Our target was a thioredoxin-dependent peroxiredoxin, with this sequence: MLRRFSMLPLSGGIARRSFFRTAPLFNLDYQAYRTATVREAAPEFAGKAVVDGKIKDISMNDYKGKYIVLFFYPLDFTFVCPTEIVSFSDSHAEFEKLNTQVIAVSCDSHFSHLAWVETPRKKGGLGEMKIPLLSDFTKEISRDYGVLVEEQGLSLRALFVIDDKGILRHVTINDLPVGRNVDEVLRVVQAFQYADKTGDVIPCNWKPGKETMKVEAAKEYFEKNL

We started from this 79-residue minibinder: MSEERKKELEELFGIQYEFEKALIRNSRDGIMTEEEAKESAQENLLKNLKIEFGISEEEAQKFFREVYKKAIEKLKEEN

The site combined a target helix bearing F111, S112, L114, A115 and E118 with several loops, notably the stretch from L75 to F79. We inferred everything about binding from predicted structures, so neither the contacts nor the outcomes came from measurement.

On the binder's first helix, I15 and F19 lay against target F77, while A22 and L23 met target A115. In the binder's loop, I31 and M32 rested on target F111. From its second helix, N44 and N48 hydrogen-bonded to the backbone of target D76 and F77. We compared each design with the best one so far, which I'll call the baseline.

We began with F19A in the binder's first helix, and it was predicted to bind more weakly. The phenylalanine had spanned target F77, S112 and A115, and with alanine there, the binder could not be placed reliably. Removing the ring, with nothing else changed, probably left a gap between the target's loop and helix.

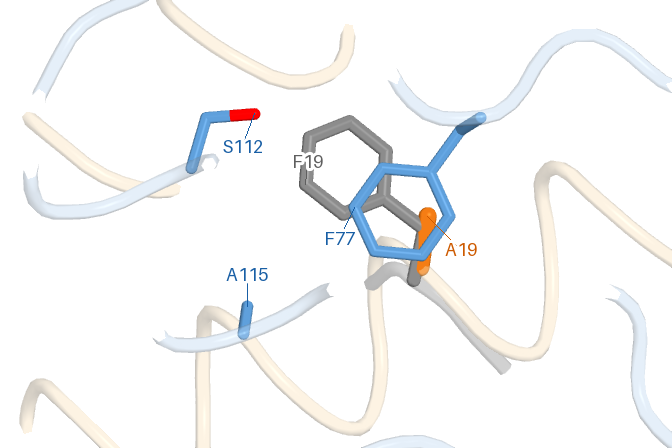
F19A is shown with the old side chain in gray, the new one in orange, and target F77, S112 and A115 in blue. Only one of the repeated predictions is pictured each time, with dashes for its possible hydrogen bonds; some don't hold up in repeat predictions, and the text doesn't count them.

I31V, in the binder's loop, was predicted to be harmless. Isoleucine had reached target F111 and L114, whereas the shorter valine met only F111. The L114 contact apparently mattered little here, but with nothing gained, we kept isoleucine.

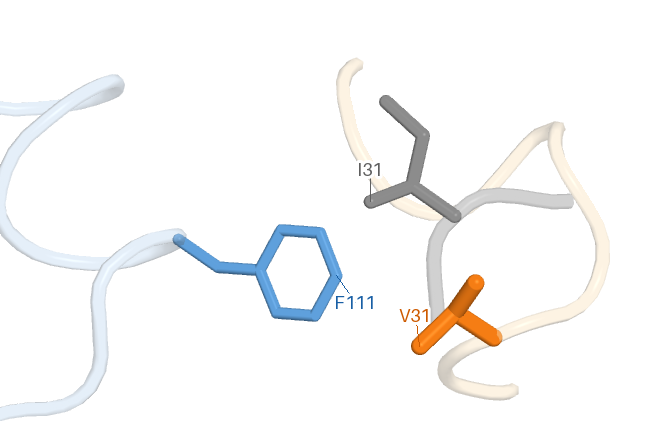
I31V appears beside target F111, with the old binder laid onto the new pose.

With A22L in the first helix, the design came out behind in the prediction. Alanine had sat against target A115, and leucine left the binder without a dependable position. Two alanines let helices approach closely, so there may have been no room for a larger side chain.

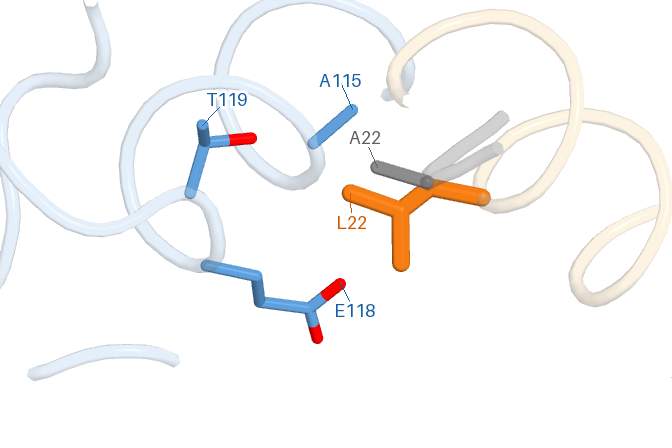
A22L is shown with target A115, E118 and T119.

N48V, in the second helix, made no clear difference to predicted binding. The asparagine's hydrogen bond to the backbone of target F77 disappeared, and valine only grazed target L75 and T78. Meanwhile binder E36 came against target F111, which might have offset the loss. The baseline stayed unchanged.

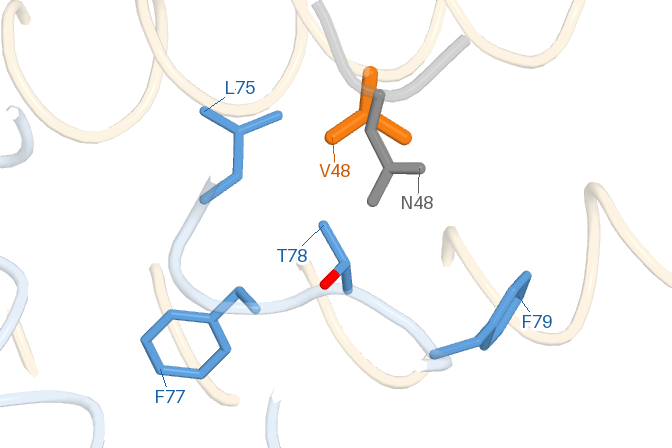
N48V appears among target L75, F77, T78 and F79.

A turn earlier on that helix, N44Q was predicted to be harmful. Asparagine had hydrogen-bonded to the backbone of target D76, while the glutamine design gave no trustworthy complex. Both side chains end in an amide, so the extra methylene may have carried that group past its partner.

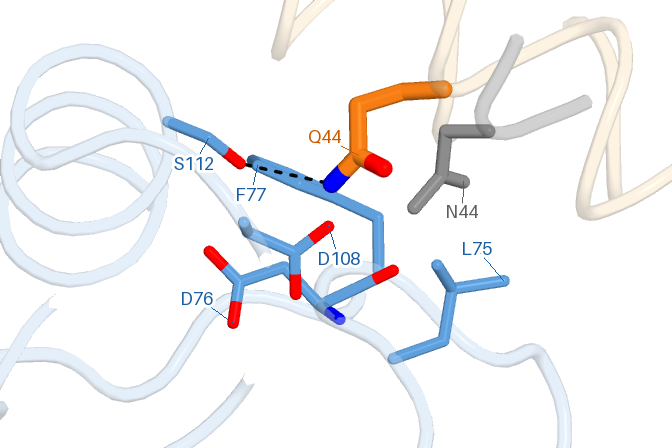
N44Q is drawn with target L75, D76, F77, D108 and S112.

The next design combined E18G, R25F and M32F, and it came out behind in the prediction. In the first helix, E18 had touched target K123 and R25 had formed a salt bridge with target E118, while M32 in the loop had met target F111. Afterwards, the binder's placement was uncertain. Glycine could have loosened the helix, the salt bridge could have been missed, or a new ring could have crowded the interface. We could not separate these possibilities.

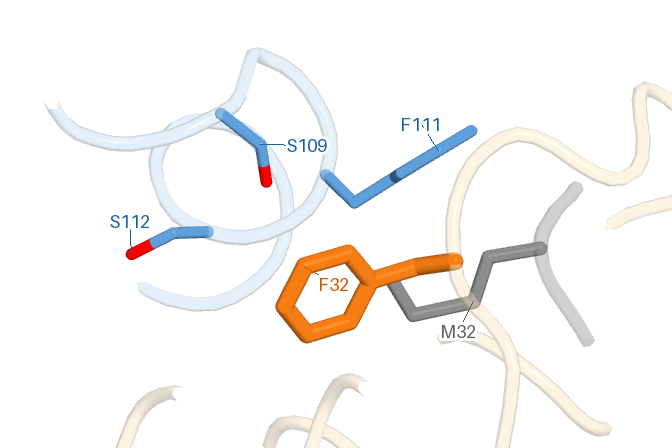
M32F is shown near target S109, F111 and S112, with the variant laid onto the earlier design's pose.

S40L, in the second helix, came out level in the prediction. Serine had brushed target S109, and leucine brushed both S109 and F111. Such glancing contact probably buried too little of the added hydrophobic surface to matter, and we stayed with the starting design.

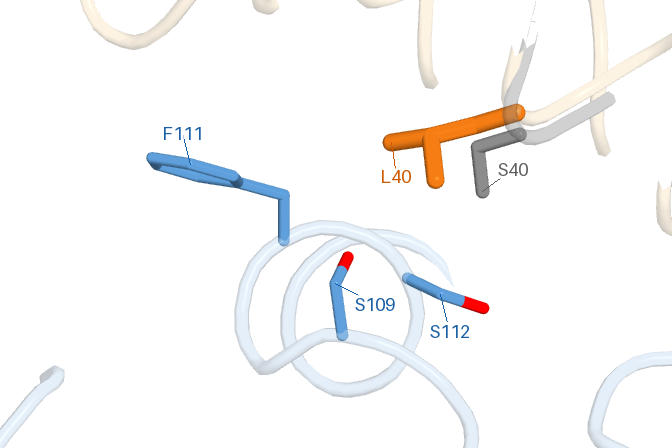
S40L appears with target S109, F111 and S112.

Then came S27A in the first helix, which was predicted to bind more tightly. Neither side chain held a consistent contact with the target. Elsewhere, though, binder N26 gained a hydrogen bond to target E118, and binder E36 settled against target F111. Alanine favors helices more than serine does, so it may have acted indirectly by steadying the binder's shape. We carried S27A forward into the baseline.

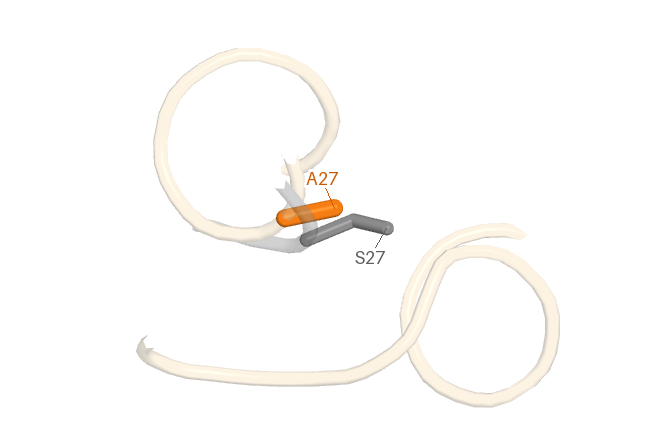
S27A is shown with no target residue close enough to be drawn.

On that baseline, the loop mutation M32V was predicted to be harmful. Methionine had leaned on target F111, and with valine no convincing arrangement emerged. Valine branches right beside the backbone, which might have suited this loop poorly, although the contacts did not establish a cause.

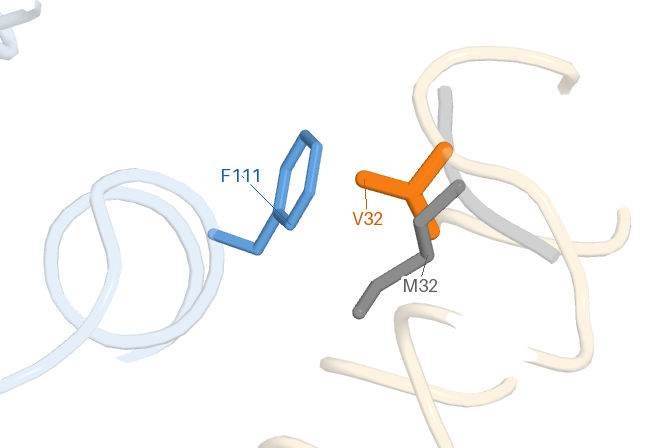
M32V appears next to target F111.

F19L and N26Y in the first helix, together with K47Y in the second, gave a design predicted to bind more weakly. L19 kept target F77 but lost S112 and A115. Y26 preserved the hydrogen bond to target E118, lay against L114 and A115, and bonded to the A115 backbone. Y47 kept target L75 and reached T78 and L154, but gave up lysine's hydrogen bond to the G153 backbone.

The whole binder also shifted. Its E18 gained target T119, while its L23, I31 and E36 lost target A115, L114 and F111, respectively. The new contacts seemed to come at the expense of the existing fit, though no single mutation could be blamed.

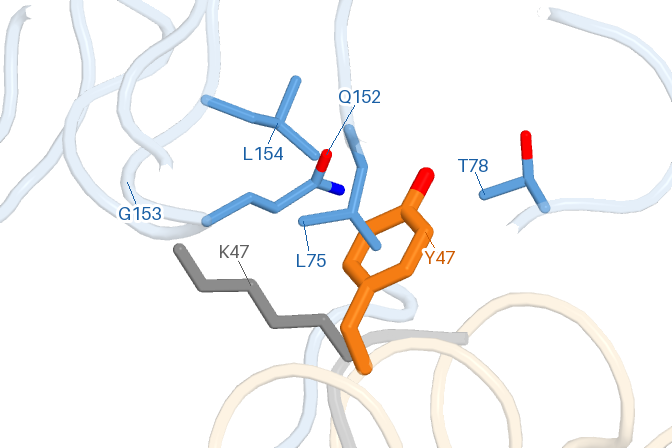
K47Y is drawn with target L75, T78, Q152, G153 and L154.

F19R came out behind in the prediction. Arginine still lay against target F77 and now hydrogen-bonded to S112, but it lost phenylalanine's contact with A115. Binder I15 gained target G124, and binder Q16 and N44 formed hydrogen bonds to the target's F77 backbone and D108, respectively. Those gains may not have repaid the cost of putting a charge into a largely hydrophobic patch.

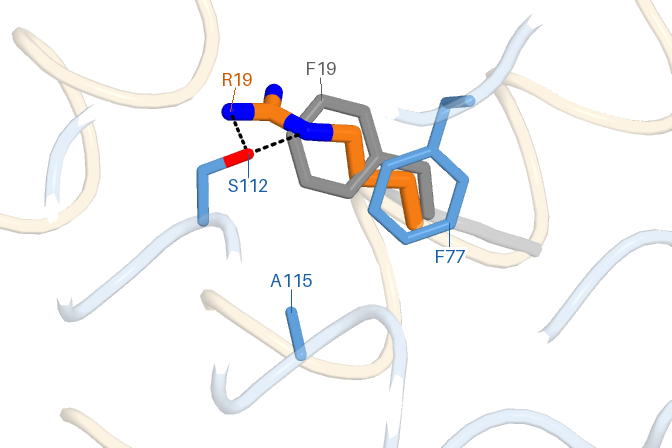
F19R is shown beside target F77, S112 and A115.

In the second helix, N48Q was predicted to be helpful. Glutamine kept the hydrogen bond to the backbone of target F77 and added contact with T78. Binder L23 also reached target F111 and binder K47 settled against target G153, although binder E8 lost target F79. At this position, a longer amide apparently fitted along the target loop without sacrificing the bond. N48Q joined S27A in the baseline.

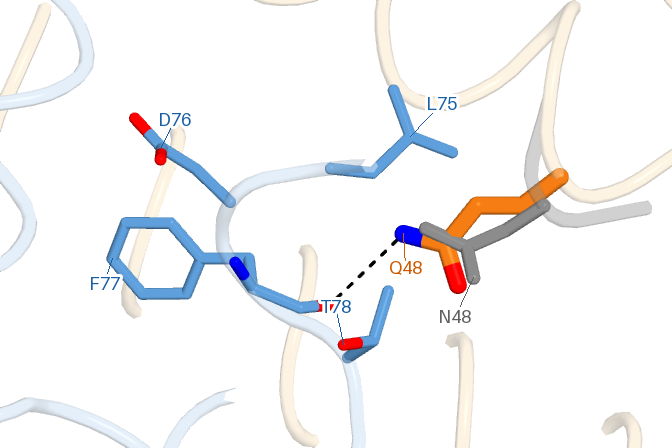
N48Q appears with target L75, D76, F77 and T78.

We then had F19A on this updated baseline, and it was predicted to bind far more weakly. The ring had again bridged target F77, S112 and A115, and without it the binder found no reliable seat. Evidently S27A and N48Q did not make up for its removal.

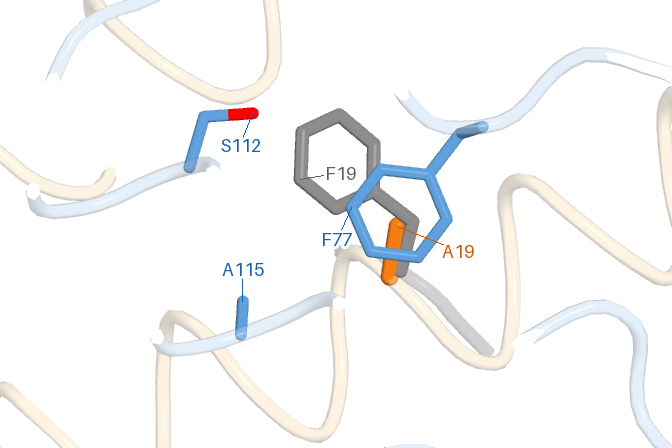
F19A is drawn with target F77, S112 and A115.

Q16Y, in the first helix, came out far behind in the prediction. Glutamine had only skimmed target F77, and tyrosine made no lasting contact. Binder E8 and L12 took up contact with target F79 as binder I15 lost it. Further along, binder L23 left target F111, binder N26 lost its bond to target E118, and binder K21 approached the similarly positive target K123. The bulky ring may have disturbed how the whole helix lay.

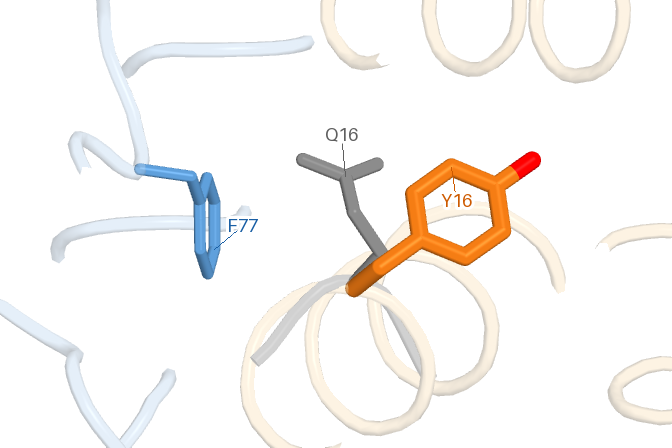
Q16Y is shown near target F77.

Next, F19A and E20M in the first helix came with M32S in the loop, and the design was predicted to bind far more tightly. A19 retained target F77 but lost S112 and A115. S32 touched target F111, as methionine had, and position 20 had no consistent target contact before or after. Elsewhere, binder E8 regained target F79, binder I15 met target G124, and binder Q16 hydrogen-bonded to the backbone of target F77.

Remember that F19A alone had twice been predicted to be harmful, so its companions mattered. Perhaps the smaller side chains let the binder settle differently while methionine supported the helix, but the contacts did not fully explain the reversal or single out one mutation. All three entered the baseline.

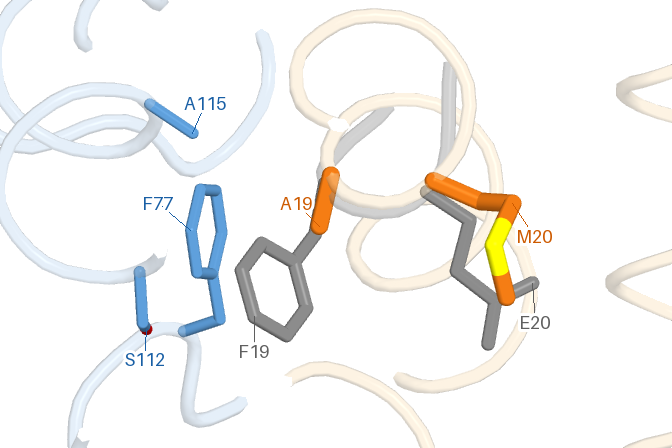
F19A and E20M appear with target F77, S112 and A115.

K47S, in the second helix, was predicted to be harmful. Lysine had lain against target L75 and G153 and hydrogen-bonded to the G153 backbone, despite being near the positive target K139. Serine kept only L75, and binder E52 and F53 both lost target F79. Lysine's reach was probably worth more than any relief from charge repulsion.

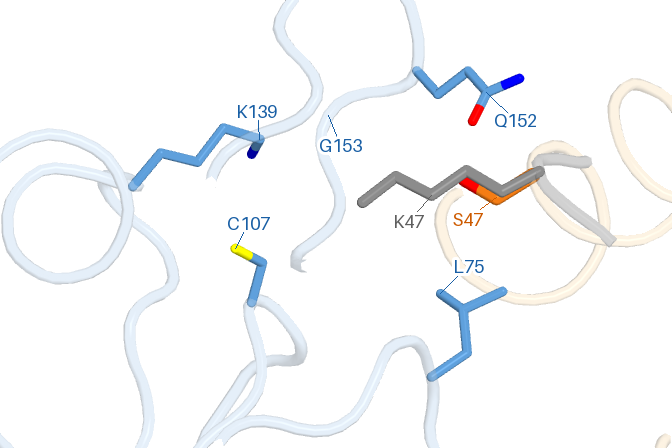
K47S is drawn with target L75, C107, K139, Q152 and G153.

A design with E8M in the first helix and E43Q and Q48D in the second came out behind in the prediction. M8 only grazed target F79, where glutamate had rested, and Q43 lost the contact with target F137. Q48 had touched target L75 and T78 and bonded to the D76 and F77 backbone, whereas D48 merely brushed L75, F77 and T78. Binder N44 traded its bonds to target D76 and D108 for one to S112, and binder K47 no longer pressed against target G153. A short, negative aspartate plausibly suited this loop poorly, but the other mutations could have contributed.

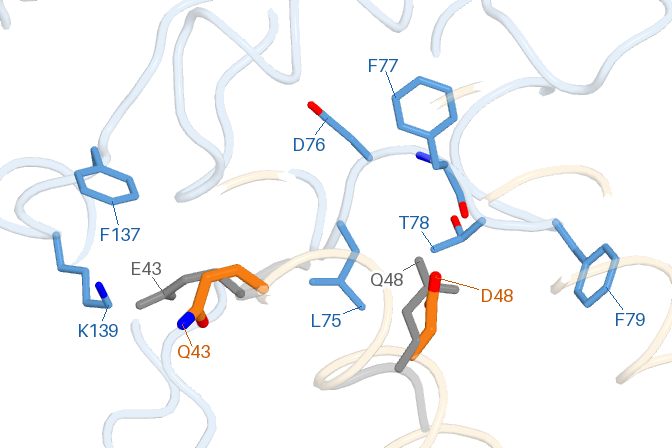
Q48D and E43Q are shown with target L75, D76, F77, T78, F79, F137 and K139.

The best design overall therefore carried F19A, E20M, S27A, M32S and N48Q. It was predicted to bind far more tightly than the starting design, with a confidently modelled interface.

Here was its sequence: MSEERKKELEELFGIQYEAMKALIRNARDGISTEEEAKESAQENLLKQLKIEFGISEEEAQKFFREVYKKAIEKLKEEN

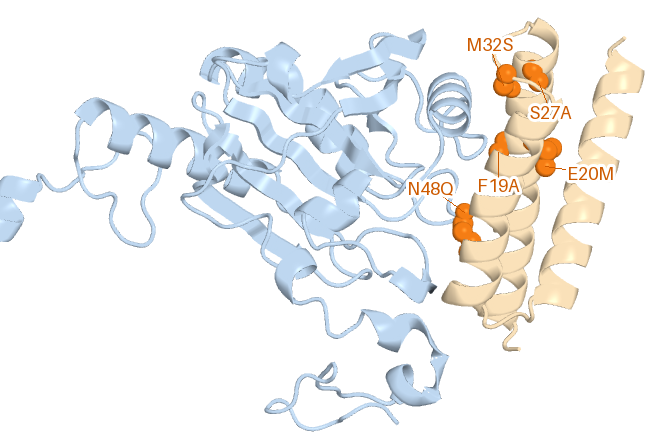
The whole final complex is shown with the target in pale blue, the binder in pale orange, and the side chains that differ from the start as orange spheres.

So what did this target want from a binder? The predictions favored hydrophobic cover for its exposed rings and helix, with binder I15 on target F77 and F79, binder L23 and I31 on target F111, and a small alanine at binder position 22 facing target A115. Valine served about as well at 31. Along the target's loops, they favored polar side chains of suitable length for backbone hydrogen bonds: asparagine at binder position 44, glutamine at 48 and lysine at 47. Binder Q16 and N26 added bonds to target F77 and E118, and alanine was preferred at 27, away from direct contact.

The predictions went against a bulky side chain at binder position 16 or 22, a longer amide at 44, serine at 47, arginine at 19 and valine at 32. They also favored keeping phenylalanine at 19 when that position changed alone, and accepted alanine there only in the company of M20 and S32.